The site on chorismate mutase from a Spirochaetales bacterium posed a problem of mixed chemistry. Methionine, alanine, leucine and tyrosine side chains lay among acidic and basic residues, spread over helices and loops. A binder had to cover nonpolar surface while leaving the nearby polar groups either solvated or suitably paired.

Target sequence: MESRVVAIRGAIQIAEDSCTAIGEATGRLFHAICMANTLLEEEMISIMFSLTPDLKSMNPATALRRNYPSIMVPLFCTQEAVIEGMLPRTIRVIIHCYSTREEIKHIYLDGAATLRRDLENNYS

Starting design, a 91-residue minibinder: SKDERIIEHLKEQLESLEKIIEEVKDDPKAKELLEDLLEYTKRQIDAGKDPEQIGKIFFTFFLLFVEKNPSLKPYKDLAEKGKQKFEELAQ

All structures and effects on binding reported here were computed, not measured. Each step made one or two substitutions in the best design so far, termed the incumbent.

## Step 1: position 61

The first substitution was F to L at position 61, in helix 3, where the phenyl ring lay against target H31, A32, M35 and Y123. Adding it was predicted to make binding much weaker, and the starting design remained the incumbent.

Leucine only grazed target M35. Binder F65 also lost contact with target Y123, and binder K29 lost its salt bridge to target E120. The smaller side chain probably could not span the distance between the target's helix and its terminal loop.

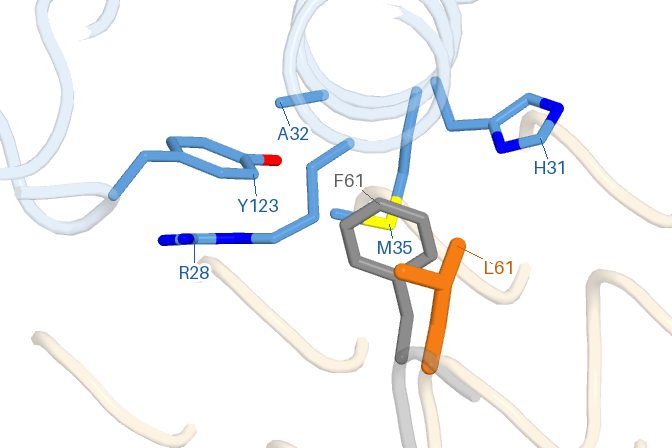
F to L at position 61 near target H31, A32, M35 and Y123, with the old side chain in gray, the new one in orange and target residues in blue. The close-ups each come from a single predicted structure, whose polar contacts are dashed; some don't hold up in repeat predictions, and the text doesn't count them.

## Step 2: position 40

Y to R at position 40, in helix 2, replaced a ring that rested on target C34, M35 and T38. Against the incumbent, the variant lost heavily on predicted affinity and was discarded.

No reliable bound arrangement emerged. A flexible, charged side chain was presumably a poor replacement for a ring on this largely nonpolar patch.

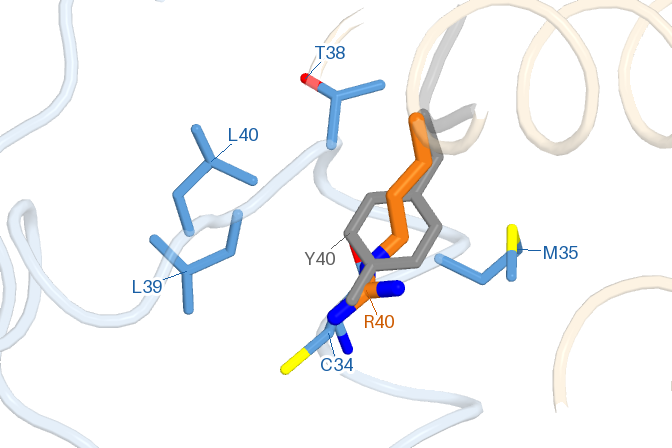
Y to R at position 40, with target C34, M35, T38, L39 and L40.

## Step 3: position 53

The binder was changed from Q to E at position 53, a helix 3 residue in marginal contact with target N67 and Y68. The computed outcome was an improvement in binding, and the variant became the incumbent.

Glutamate only brushed target H31 and Y68. Elsewhere, binder D36 exchanged a hydrogen bond to target Y123 for a salt bridge to target R101. The faint contacts at position 53 did not themselves explain the gain.

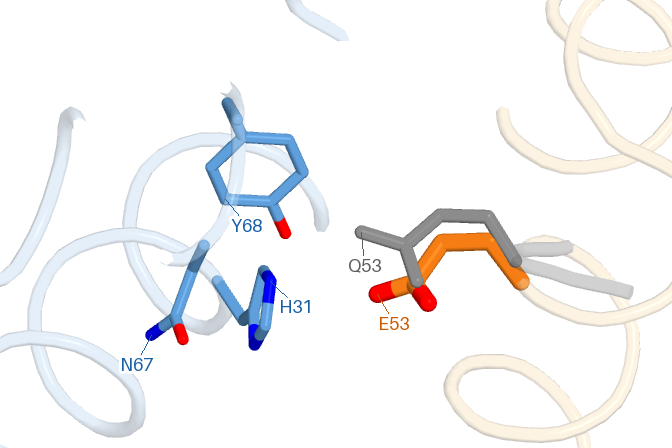
Q to E at position 53, with target H31, N67 and Y68.

## Step 4: position 33

L to I at position 33 altered a helix 2 residue that sat against target N122 and Y123. With it applied, binding was expected to weaken, so leucine stayed.

Isoleucine reached the same two residues, and binder D36 and K68 even gained hydrogen bonds to the target. The contacts thus offered no clear explanation, although isoleucine's branch near the backbone generally suits a helix less well.

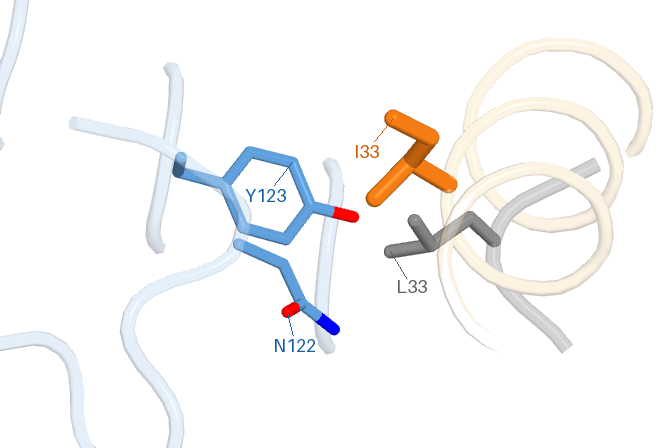
L to I at position 33, beside target N122 and Y123.

## Step 5: position 36

D to N at position 36, in helix 2, neutralized a side chain that formed salt bridges with target R101 and K105. Adding this substitution was predicted to make binding tighter, and it was carried forward with E53.

Asparagine formed hydrogen bonds to target R101 and the backbone of target A36, and also touched target T38. Unlike a carboxylate, an amide can both donate and accept hydrogen bonds, and it costs less to remove from water. These properties may have outweighed the lost ion pairs.

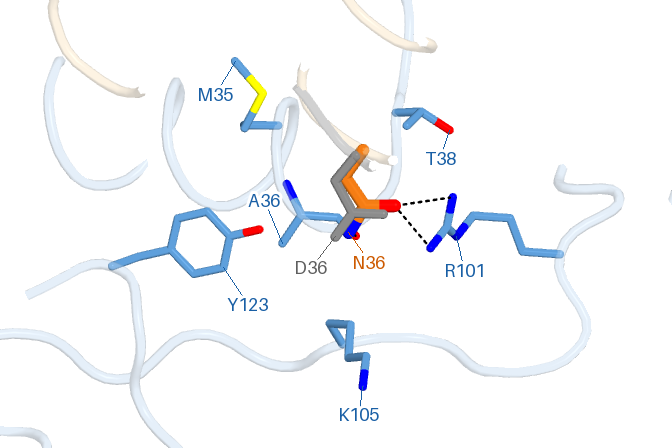
D to N at position 36, with target A36, T38, R101 and K105.

## Step 6: positions 37 and 49

L to F at position 37, in helix 2, was paired with K to E at position 49, in a loop. The leucine had contacted target M35, and the lysine had formed a salt bridge with target E42. The variant fell far behind the incumbent in predicted affinity and was dropped.

Phenylalanine still met target M35, but glutamate lost the salt bridge and merely skimmed target L40. Crowding by the ring or repulsion from target E42 could have been responsible, and the two were not separated.

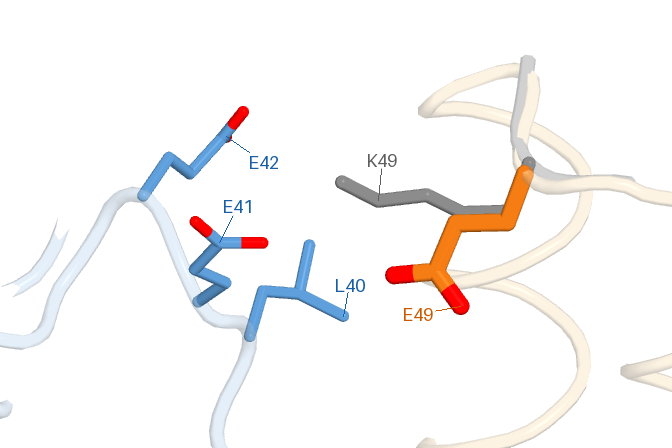
K to E at position 49, with target L40, E41 and E42.

## Step 7: positions 39 and 47

Two changes were made in helix 2: E to I at position 39, which touched target T38, and A to G at position 47, which grazed target L40. Modelled binding was essentially unchanged, and neither was retained.

Isoleucine preserved the contact with target T38, while glycine had no persistent partner. The threonine could apparently rest against either side chain at position 39.

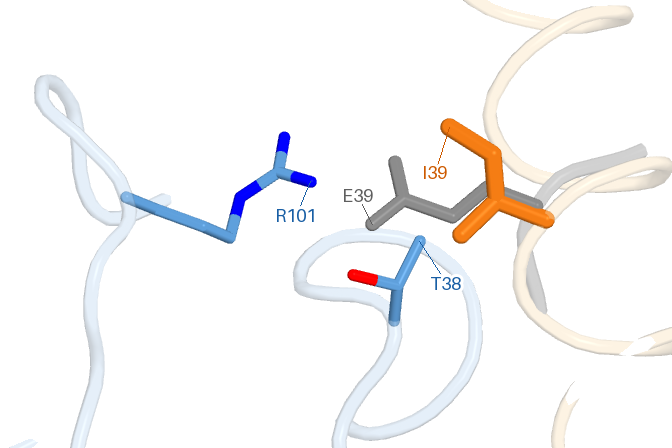
E to I at position 39, with target T38 and R101.

## Step 8: positions 43 and 64

R to D at position 43, in helix 2, accompanied L to F at position 64, in helix 3. On the target, the arginine had hydrogen-bonded to the T38 backbone, lain along L40 and paired with E43, while the leucine had contacted Y123. With both applied, the association was predicted to weaken sharply, and the incumbent stood.

The variant could not be placed on the target with confidence. A short acid facing target E43 was a plausible cause, though the added bulk at position 64 may have contributed.

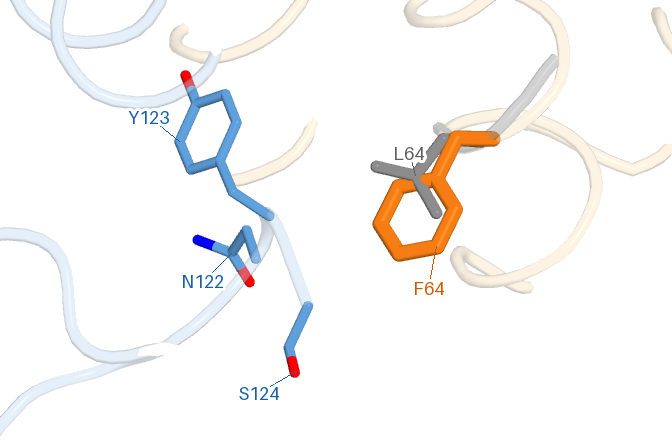
L to F at position 64 near target N122, Y123 and S124, with the variant superimposed on the incumbent's pose.

## Step 9: position 33

L to W at position 33 enlarged the side chain lying against target N122 and Y123. Adding it was predicted to make binding weaker, and it was not kept.

Tryptophan retained only target Y123, and binder F61 lost its contact with that tyrosine. Together with the isoleucine result, this suggested that leucine's shape mattered more here than hydrophobicity alone.

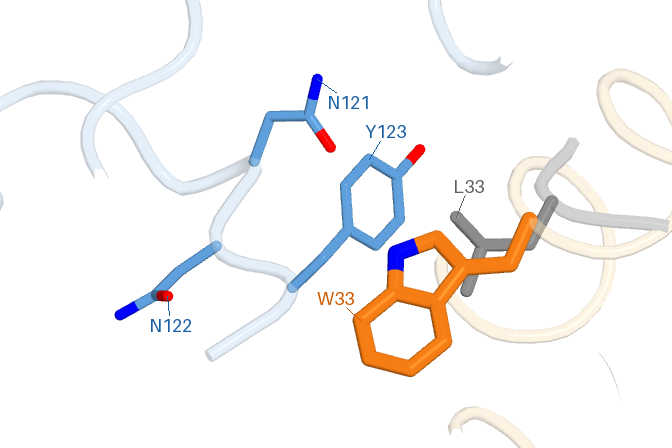
L to W at position 33, beside target N121, N122 and Y123.

## Step 10: positions 37 and 44

L to A at position 37 was combined with Q to M at position 44, both in helix 2. The leucine had rested on target M35, and the glutamine had only just reached target L40. Against the incumbent, this variant won on predicted affinity, and both substitutions were carried forward.

Alanine still contacted target M35, and methionine remained at the fringe of target L40. Binder Y40 now reached target L39, binder E53 hydrogen-bonded to target Y68, and binder K29 formed a salt bridge with target E120. A smaller residue at position 37 may have let the helix settle more favorably, but neither substitution was tested alone.

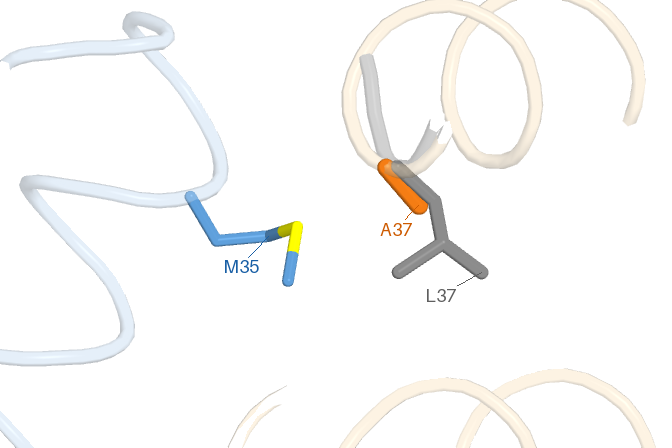
L to A at position 37, next to target M35.

## Step 11: positions 49 and 64

The binder received K to T at position 49 and L to V at position 64, whose original residues had paired with target E42 and touched target Y123, respectively. The computed outcome was a decline in binding, leaving the incumbent in place.

Threonine made no lasting contact with the target, whereas valine met target Y123 and S124. Loss of the salt bridge was a likely contributor, as in step 6, although both steps included a second substitution.

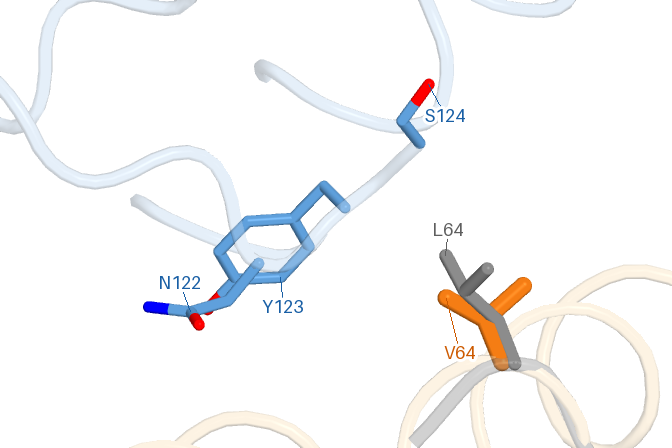
L to V at position 64, with target N122, Y123 and S124.

## Step 12: positions 39 and 40

E to S at position 39 was made with Y to I at position 40. In the incumbent, the glutamate touched target T38 and paired with target R101, while the tyrosine covered target C34, M35, T38, L39 and L40. With both applied, binding was expected to weaken, and the pair was rejected.

Serine kept target T38 but not the salt bridge. Isoleucine held the tyrosine's partners except target C34, and binder A37 lost touch with target M35. A smaller hydrophobe seemed to replace the ring only in part, though the lost charge could also have mattered.

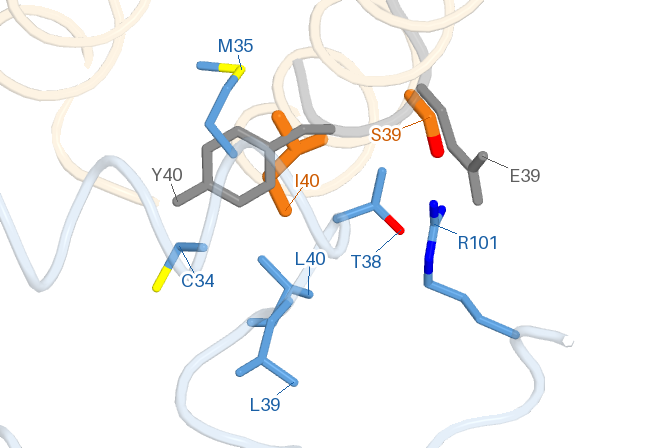
Y to I at position 40 and E to S at position 39, with target C34, M35, T38, L39, L40 and R101.

## Step 13: positions 39 and 43

E to N at position 39 and R to S at position 43 replaced two residues that both contacted target T38 and formed salt bridges with target R101 and E43, respectively. The variant lost to the incumbent on predicted affinity by a wide margin and was set aside.

Asparagine scarcely reached target T38, and serine only brushed target T38 and L40. Binder N36 also lost its hydrogen bond to the target backbone. Since replacing binder E39 had been tolerated in step 7, removal of the arginine was the more likely cause, but it was not isolated.

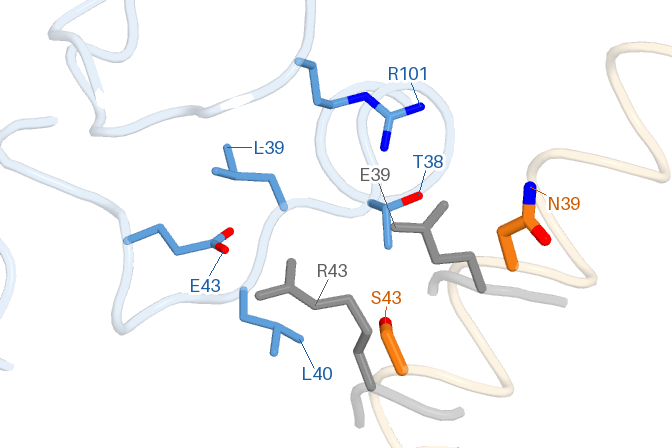
R to S at position 43 and E to N at position 39, with target T38, L40, E43 and R101.

## Step 14: positions 47 and 61

A to M at position 47 was joined by F to W at position 61. The alanine had grazed target L40, and the phenylalanine had spanned target H31, A32, M35 and Y123. Against the incumbent, the variant lost on modelled affinity, so neither was adopted.

Tryptophan kept the same partners, and methionine settled against target L40 and E42. However, binder K29 lost its salt bridge to target E120, and binder Y40 no longer met target L39. The extra bulk at either position may have disturbed the fit elsewhere.

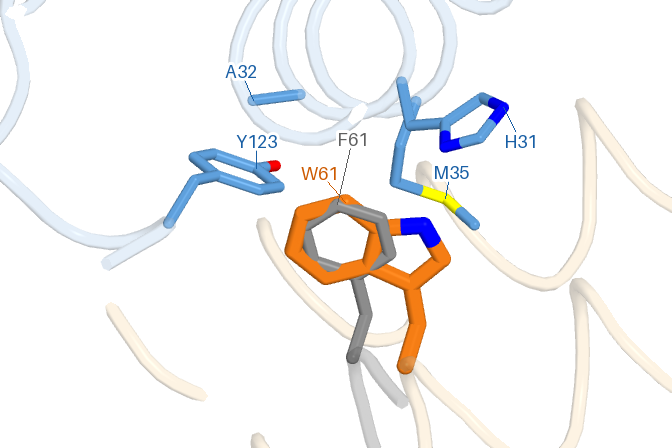
F to W at position 61, with target H31, A32, M35 and Y123.

## Step 15: position 81

The binder was changed from K to E at position 81, a helix 4 residue without sustained target contact. The predicted outcome was no appreciable change in binding, and lysine was retained.

Glutamate likewise stayed clear of the target, while binder M44 took over from binder Y40 against target L40. The charge reversal was probably too remote to matter.

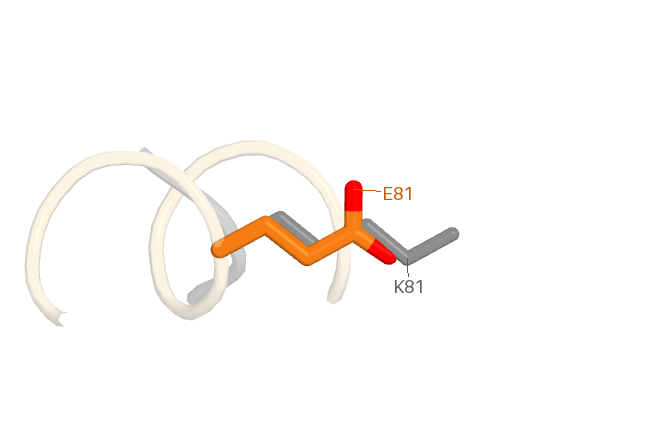
K to E at position 81, with no target residue near enough to be shown.

## Step 16: position 61

F to A at position 61 removed the ring that lay across target H31, A32, M35 and Y123. With this applied, binding was predicted to weaken greatly, and the incumbent was unchanged.

Alanine touched only target H31 and M35, and the binder shifted. Helix 3 made new contacts, including binder T60 with target R28, but links to target Y68, E120 and N122 were lost. As with leucine, the side chain appeared too small to fill the ring's place.

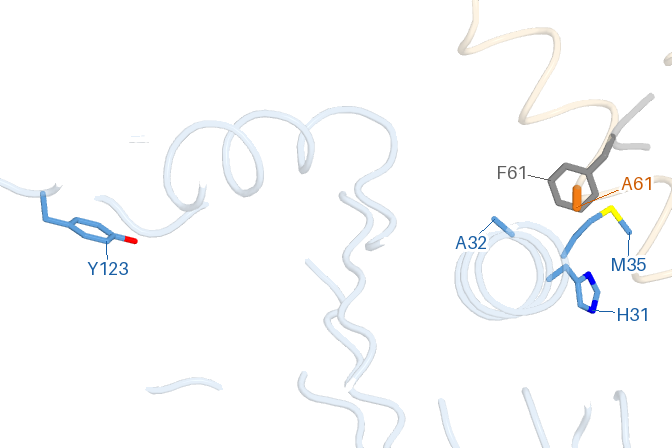
F to A at position 61, with target H31, A32, M35 and Y123.

## Step 17: positions 36 and 39

N to H at position 36 was paired with E to D at position 39. Both original residues had engaged target T38 and R101, and the asparagine had also bonded to the backbone of target A36. Adding the pair was predicted to make binding weaker, and it was discarded.

Histidine lay against target M35 and A36 and hydrogen-bonded to target Y123, while the shorter acid hardly reached target T38. Neither engaged target R101, which, along with the lost backbone bond, may account for the decline.

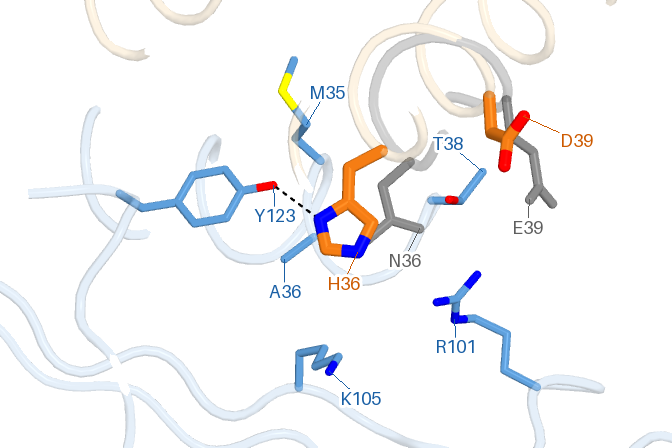
N to H at position 36 and E to D at position 39, with target M35, A36, T38, R101 and Y123.

## Step 18: position 40

Y to E at position 40 put an acid where the ring had covered target C34, M35, T38, L39 and L40. The variant trailed the incumbent badly in predicted affinity and was dropped.

As with arginine, no dependable binding mode was found. That both charges fared so poorly suggested a need for nonpolar surface at this position.

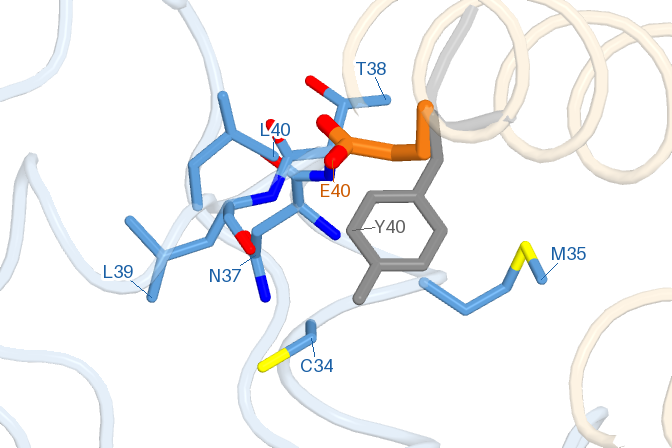
Y to E at position 40 near target C34, M35, T38, L39 and L40, with the variant superimposed on the incumbent's pose.

## Step 19: position 37

The binder was changed from A to V at position 37, where alanine touched target M35. Computed binding was about the same, and alanine stayed.

Valine kept that contact. Binder Y40 lost touch with target L40, while binder E32 was no longer close to the like-charged target E103. The position appeared to have room for either small nonpolar residue.

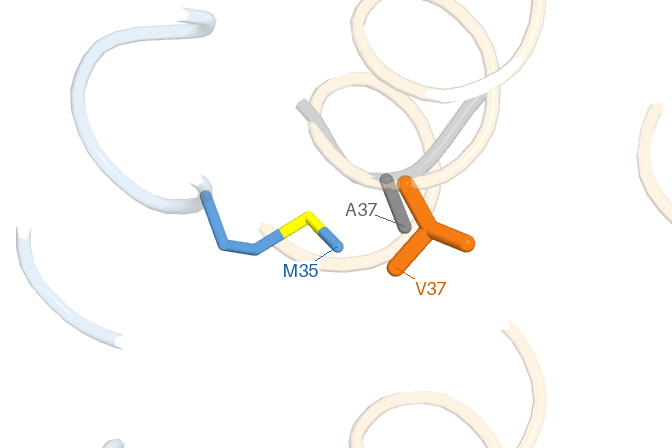
A to V at position 37, next to target M35.

## Resulting design

The best design overall arose at step 10 and was predicted to bind far better than the start. It carried D to N at position 36, L to A at position 37, Q to M at position 44 and Q to E at position 53, and its interface was modelled with confidence.

Final sequence: SKDERIIEHLKEQLESLEKIIEEVKDDPKAKELLENALEYTKRMIDAGKDPEEIGKIFFTFFLLFVEKNPSLKPYKDLAEKGKQKFEELAQ

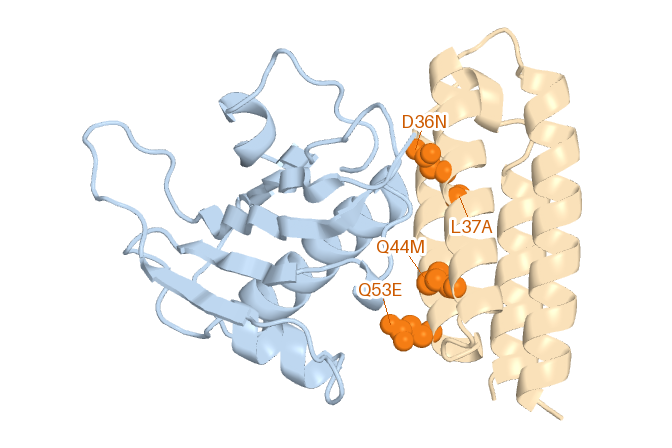
The final complex, with the target in pale blue, the binder in pale orange and side chains that differ from the start as orange spheres.

## Preferences of the site

The predictions favored two aromatic binder residues sharing target M35: tyrosine at position 40, extending to the target loop from T38 to L40, and phenylalanine at position 61, bridging target H31 and Y123. Leucine was preferred at position 33, and binder L64 and F65 completed the cover of target Y123. At position 37, alanine and valine served about equally.

Around this core, the predictions favored a neutral amide at position 36, able to bond to the target backbone. They also favored designs retaining arginine at position 43 and lysine at position 49, opposite target E43 and E42, although that evidence came only from paired substitutions. Glutamate at position 53 helped for unclear reasons, and the separate contribution of methionine at position 44 was unknown.

The changes to avoid, by these predictions, were a charge at position 40, a smaller side chain at position 61 and, probably, a short residue at position 43. Variants with larger aromatic residues at positions 33, 37, 61 or 64 also fared worse, though only at position 33 was that change tested alone.